User: The target is a bacterial RNA-binding S4 domain-containing protein: MNFTIEGEWIELCQLLKACNLCESGGAAKTLIQGGLVLVDGSVEQRRRKKIYPGQTVLCKDICITTK
The starting antibody Fv, numbered sequentially along each chain, is: VH: QVQLQESGPGLVKPSETLSLTCTVSGGSISSDDYIWGWIRQPPGKGLEWIGSIVGLEITFYNPSLKSRVTISVDTSKNQFSLKMNSMTAADTAVYYCARAKLNNDDDSEKSQGIRFDYWGQGTLVTVSS VL: QSALTQPPSVSGAPGQRVAISCTGSSANIGAGNYVHWYQQLPRTAPKLLIYGSSNRASGVPDRFSGSQSGTSASLVITGLQPEDEADYFCQSLDSRKQAIVFGTGTKVTVL

The two are predicted to dock like this:
């Protein structure tokens, strides 16, 4: 799925919520800190990681492409 | 002190569905810091992760079992459960419920990963006619 | 099925050093995922022993140590004691499968 970033970047935890992978910030935090989220093919465990346009985020077979 | 206890039938017939419940005491299942999981161990063999539920919302399953497994949570009873369809003799094992906690400061860049810090005592499930 | 390979058994006399390997792949240990170790005494549930590859859980003696390099990890027991006779399992996360994986298990025998 595609996601358009409205500013320069979005925090990873906010991206997961905005894309409806999670309803709560707690679930998003736990997924990320648990190592269940890939950013550009690498494990990302920092919930406040800045995601820029042109990146790929993968979780539970859902692929988010940022613009 | 948090304690986990498995409950359910010890004997299941081939092709039937296993239902197990894990009751959590001394703590709340509603915390968003935890991952709740099911792990099994056939007699004399190793540990096999069945699946987990993250943040009360997101389930992840062992790919080899995914088609037969459902994990659910009942926060009002402080419980989480395992259903496993189409049981065979190969599914005979001790079944454990377990908790993983992520001890991360919000300022930390990296957690130390999913590790199971509390386990139930285990319950033997035998699949036999 | 398990993705992490361990030797089936190791043995040593009291006071000796034993090492248990845990071999994974680029999808799990090699993806930067930590390795945890569990001790399982006979007829009991596993108990967390080492987490984050090298940190001892509360109450674990100094003779237990862990390390990780590349796609593998190691648990070392120095000064082997009779009470260390148990099964030991490593555990990590497989990022490609998004699945928790355990090692095949190692029985430690104290001679």

Reply: All structures here, and all verdicts on whether binding rises, falls or holds, are computed rather than measured.

User: Does VH E109->D lose or gain affinity relative to the starting design?

Reply: Neither, by prediction. In CDR-H3, the glutamate only brushes target Q45 and R46, and the shorter aspartate is similarly peripheral. Elsewhere, VH D32 replaces VH E57 in hydrogen bonding to target S24, and VH D106 loses its salt bridge to target K29. The starting design remains the current lead.

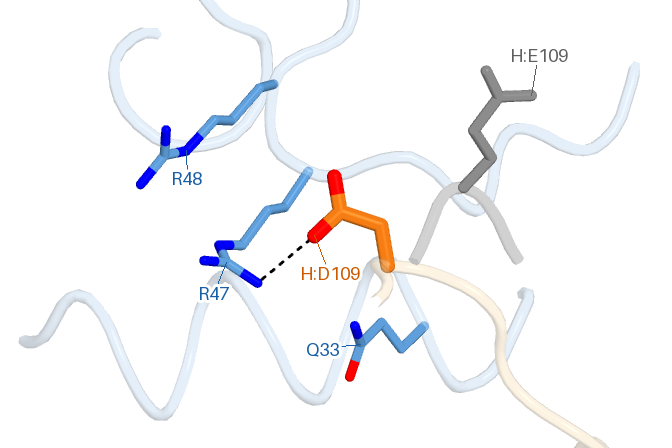
VH E109->D near target Q33, R47 and R48, with the old binder overlaid on the new pose (old side chain gray, new orange, target residues blue). The close-ups each come from a single predicted structure, whose polar contacts are dashed; the discussion ignores those that don't recur across predictions.

User: Is binding stronger or weaker with VH I114->V?

Reply: Weaker, in the model. This CDR-H3 isoleucine rests against target G34 and L36. Valine, one carbon smaller, reaches only G34, so the lost hydrophobic contact with L36 probably explains the drop.

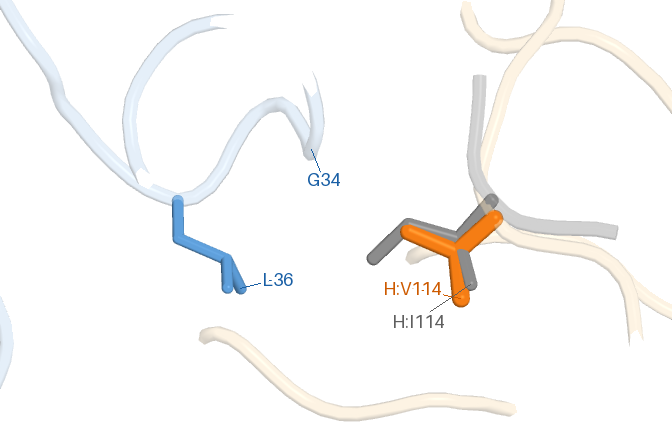
VH I114->V beside target G34 and L36.

User: Is VH L102->D/S111->N better, worse or the same as the current lead?

Reply: Predicted binding is worse. In CDR-H3, asparagine keeps serine's hydrogen bond to the target Q33 backbone and adds one to Q45. Aspartate keeps leucine's contacts with target T30 and Q33 but loses G34. Placing a charge against this helix may be costly, though neither replacement is tested alone.

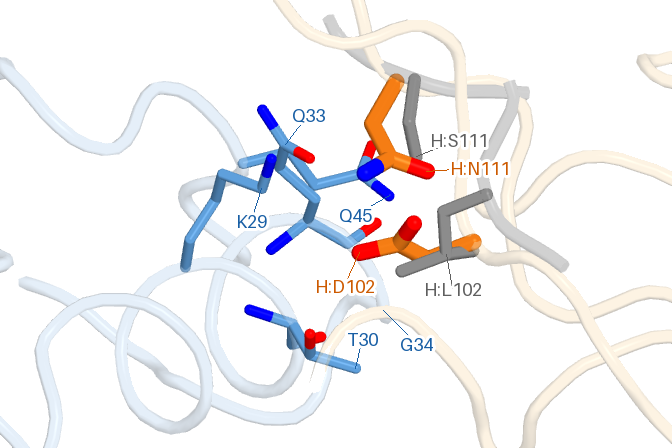
VH L102->D/S111->N with target K29, T30, Q33, G34 and Q45.

User: Does VL L93->H weaken or strengthen the association?

Reply: It is predicted to weaken it. The CDR-L3 leucine covers target G35 and L36, while histidine retains only L36, and VH E57 loses its hydrogen bonds to target S24. A flat, polar ring seems to suit this loop less well.

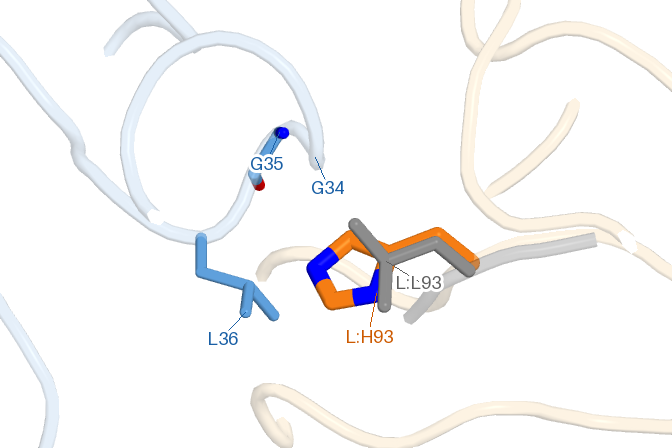
VL L93->H beside target G34, G35 and L36.

User: Does VL A31->F make this a weaker binder?

Reply: No, a stronger one, as modelled. The CDR-L1 alanine has no steady contact, whereas phenylalanine reaches target L38 and V43, probably burying extra hydrophobic surface. VH D107 also gains salt bridges to target R47 and R48, while VH D106 loses its bridge to target K29. This design becomes the current lead.

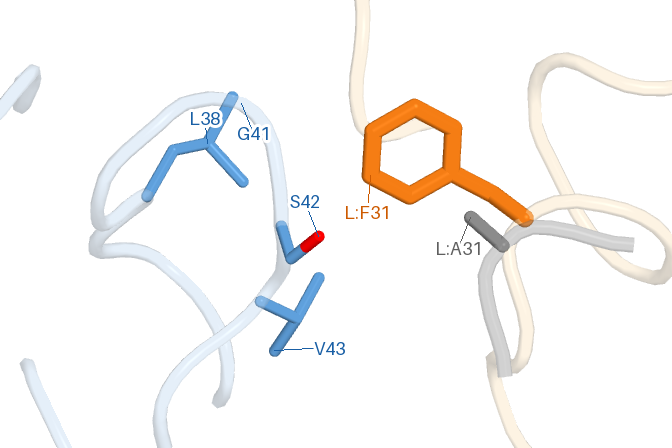
VL A31->F with target L38, G41, S42 and V43.

User: How does VH D33->E/I35->T/S111->T compare with the current lead?

Reply: Its predicted affinity falls far short. In CDR-H1, either acid at position 33 only grazes target T30, and threonine loses isoleucine's packing there. VH T111 keeps the bond to the target Q33 backbone and adds one to Q45. These modest shifts do not explain so large a drop.

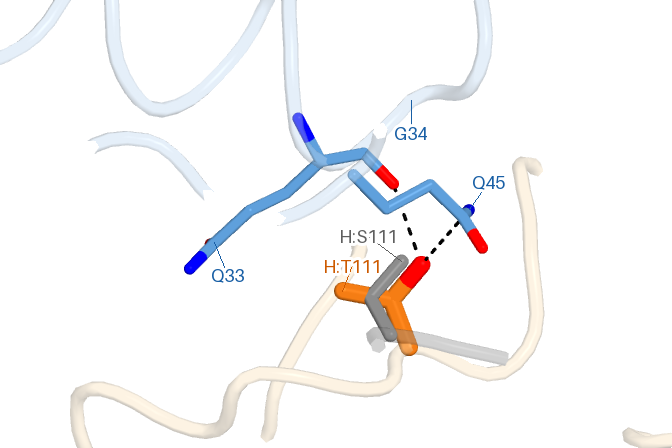
VH S111->T near target Q33, G34 and Q45.

User: Does VH T59->E/F60->L/S108->Y lose or gain affinity?

Reply: It loses predicted affinity. In CDR-H2, glutamate gives up threonine's hydrogen bonds to target K60. Phenylalanine spans target L31, L36 and K60, but leucine reaches only L36. VH position 108 stays marginal, so the CDR-H2 losses are the likelier cause.

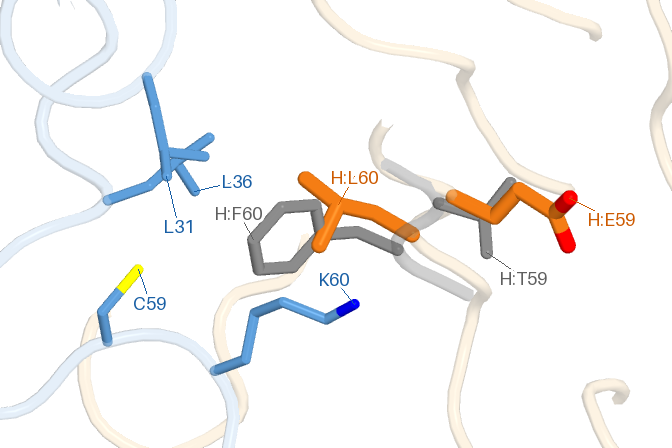
VH T59->E/F60->L with target L31, L36, C59 and K60.

User: Which word fits VH S111->L/I114->H: stronger or weaker?

Reply: Far weaker, by prediction. No reliable bound structure emerges, so the new contacts are unknown. Leucine lacks serine's hydroxyl for bonding to target Q33, and histidine brings polarity where isoleucine meets target G34 and L36. Either could contribute.

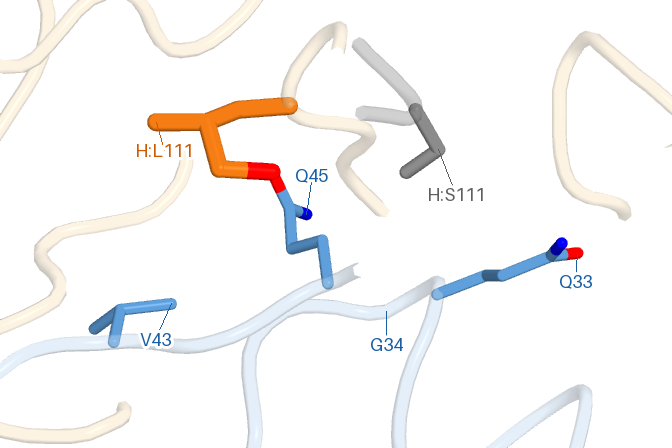
VH S111->L with target Q33, G34, V43 and Q45.

User: Is VH I114->Q better, worse or the same for binding?

Reply: Far worse, in the model. Glutamine hardly engages target G34 and L36, which isoleucine covers. VH L102 also loses target G34, and VH D107 loses its bridge to target R48. This patch apparently needs a nonpolar partner.

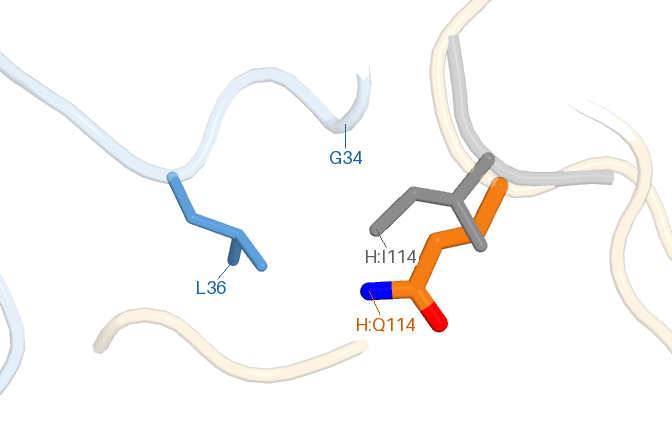
VH I114->Q beside target G34 and L36.

User: Does VH L56->G/VH E109->D/VL Q98->Y weaken or strengthen the association?

Reply: It weakens the computed association. In CDR-L3, tyrosine trades glutamine's hydrogen bond to the target K60 backbone for packing against L36, C59 and K60. VH T59 loses a bond to that lysine too. VH D109 now meets target R46, and VH position 56 stays out of contact. The added packing may not repay the lost hydrogen bonds.

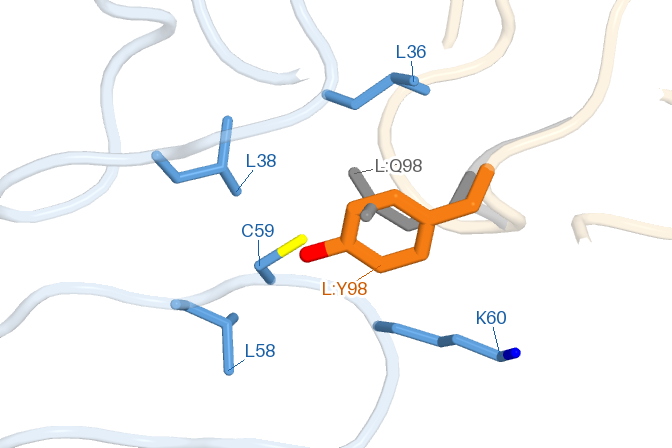
VL Q98->Y among target L36, L38, L58, C59 and K60.

User: Does VH N104->S/G113->Y/I114->F make a weaker binder?

Reply: Yes, it is expected to be much weaker. VH positions 104 and 113 only skim the target before and after. Phenylalanine keeps isoleucine's contact with target L36 but loses G34. Shape may matter alongside hydrophobicity, although removing the flexible glycine could also disturb CDR-H3.

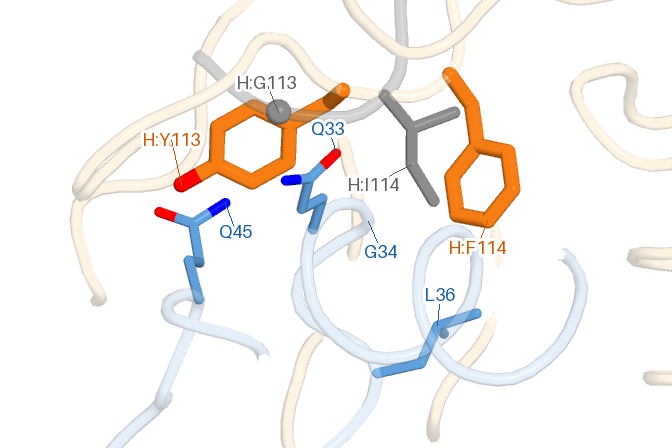
VH G113->Y/I114->F near target Q33, G34, L36 and Q45.

User: How does VH I35->S/VH I114->N/VL F31->A compare with the current lead?

Reply: It falls far below it in predicted affinity. The modelled complex is too uncertain to read contacts from. The replacements remove hydrophobic side chains facing target T30, G34, L36, L38 and V43, plausibly loosening several anchors at once.

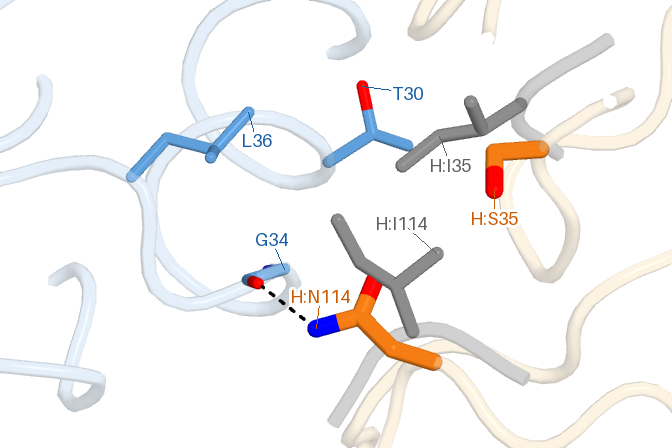
VH I35->S/I114->N with target T30, G34 and L36.

User: Does VH I35->V lose or gain affinity?

Reply: Neither, as computed. Valine makes only glancing contact with target T30, where isoleucine packs, and VH L102 slips off target G34. Those contacts appear dispensable, and the current lead stays.

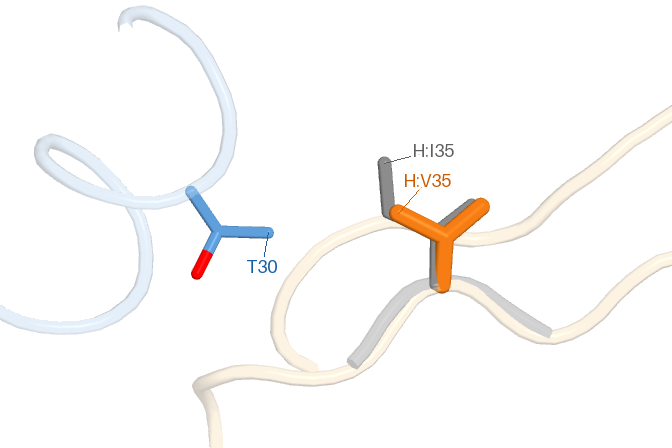
VH I35->V beside target T30.

User: Is binding stronger or weaker with VH N103->G/S111->H?

Reply: Stronger, by prediction. Serine bonds to the target Q33 backbone. Histidine instead bonds to the Q33 side chain, still packs against it, and uses its own backbone to bond to target Q45. Engaging both glutamines may outweigh the lost bridge from VH D107 to target R48. VH position 103 has no steady contact either way, but glycine could help the loop adjust. Both replacements enter the current lead.

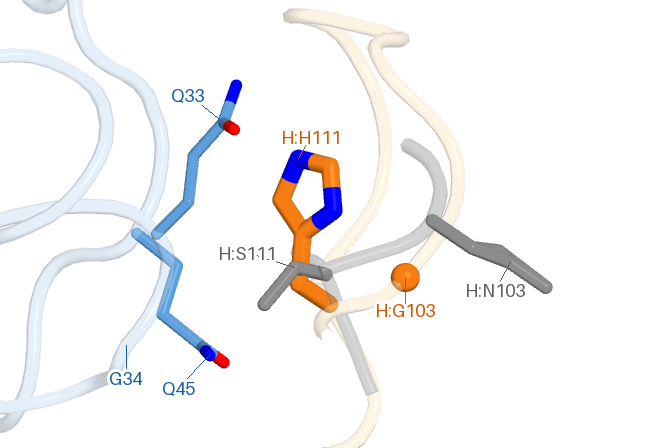
VH N103->G/S111->H with target Q33, G34 and Q45.

User: Is VH L102->S/VH Q112->Y/VL S53->A better, worse or the same?

Reply: Predicted binding is better. VH S102 gives up leucine's contact with target G34 but keeps T30 and Q33, adding a hydrogen bond to the T30 backbone. VH E109 gains a salt bridge to target R46. These polar contacts may explain the gain, though VH Y112 and VL A53, out of contact like their predecessors, could act indirectly. All three are carried forward.

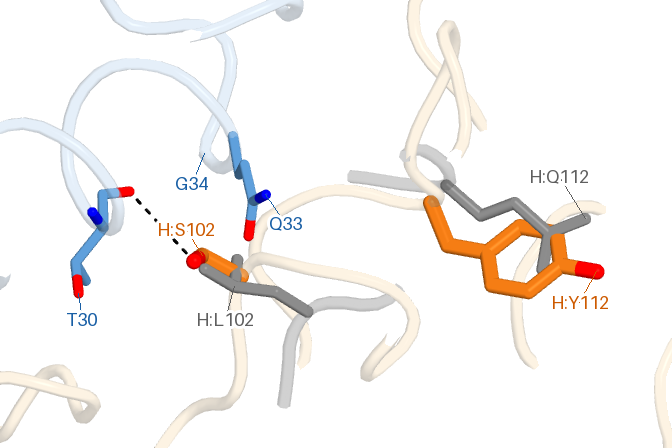
VH L102->S/Q112->Y with target T30, Q33 and G34.

User: Does VH Y34->R/G55->A/I58->A weaken or strengthen the association?

Reply: It weakens it, in the model. Arginine loses tyrosine's faint contact with target T30, while VH A55 gains packing against target A27. Shrinking VH I58 swaps its contact from target L31 to K60, and both VH T59 and VL Q98 lose their hydrogen bonds to that lysine. Disruption of this network is a plausible cause.

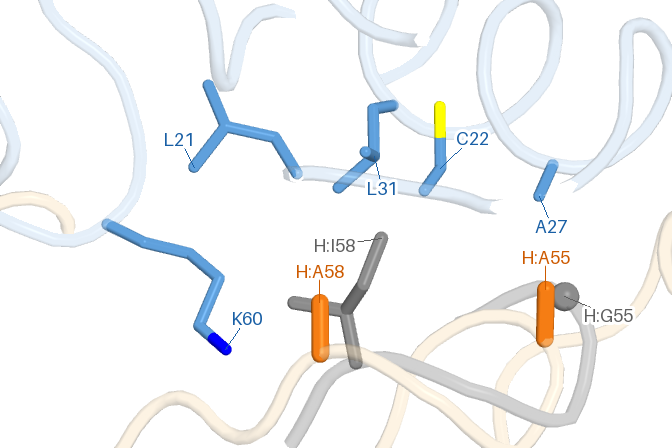
VH G55->A/I58->A near target L21, C22, A27, L31 and K60.

User: Does VH S102->N/E109->D/H111->P make a weaker binder?

Reply: Yes, far weaker by prediction. Asparagine loses serine's hold on target T30 and Q33, and aspartate loses the bridge to target R46. Proline still lies against target Q33 and Q45 but lacks histidine's hydrogen bond donors. Together, these CDR-H3 losses probably account for the drop.

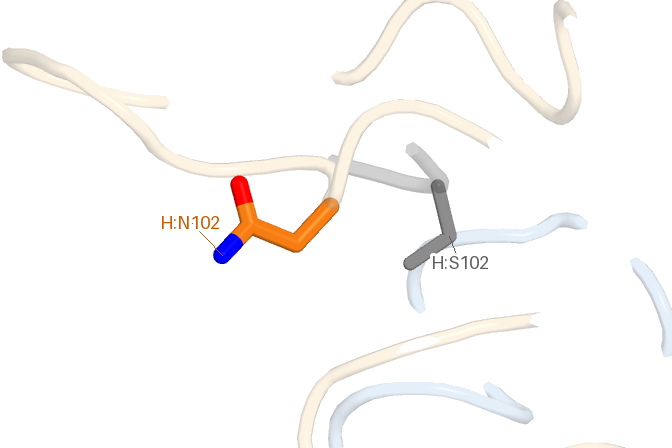
VH S102->N, with the old binder overlaid on the new pose and no target residue close enough to draw.

User: Which design is best overall?

Reply: The one carrying VH L102->S/N103->G/S111->H/Q112->Y and VL A31->F/S53->A. It has a confidently modelled interface and is predicted to bind far better than the start: VH: QVQLQESGPGLVKPSETLSLTCTVSGGSISSDDYIWGWIRQPPGKGLEWIGSIVGLEITFYNPSLKSRVTISVDTSKNQFSLKMNSMTAADTAVYYCARAKSGNDDDSEKHYGIRFDYWGQGTLVTVSS VL: QSALTQPPSVSGAPGQRVAISCTGSSANIGFGNYVHWYQQLPRTAPKLLIYGASNRASGVPDRFSGSQSGTSASLVITGLQPEDEADYFCQSLDSRKQAIVFGTGTKVTVL

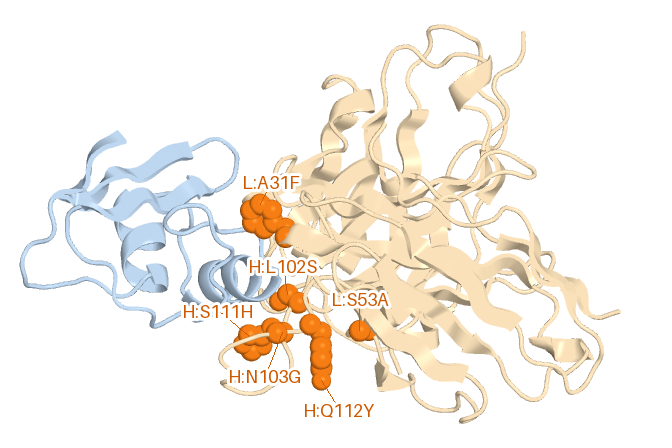
The final complex, with the target pale blue, the binder pale orange and side chains that differ from the start as orange spheres.

User: What does this target want from a binder?

Reply: The predictions favor hydrophobic cover over target G34, G35 and L36, supplied by VH I114 and VL L93, with aromatic VL F31 extending it to target L38 and V43. Single replacements support all three. At VH position 35, isoleucine and valine serve about equally.

Evidence elsewhere comes from combined replacements and is less certain. It favors bulky nonpolar VH I58 and F60 against target L31, and hydrogen bonds from VH T59 and VL Q98 to target K60. In CDR-H3, it favors small, polar VH S102 at target T30, hydrogen-bonding VH H111 at target Q33 and Q45, and acidic VH D107 and E109 opposite target R47 and R46.

The predictions argue against shortening VH I114, putting polar groups there or at VL L93, and sacrificing the hydrogen bonds around target K60 for extra packing.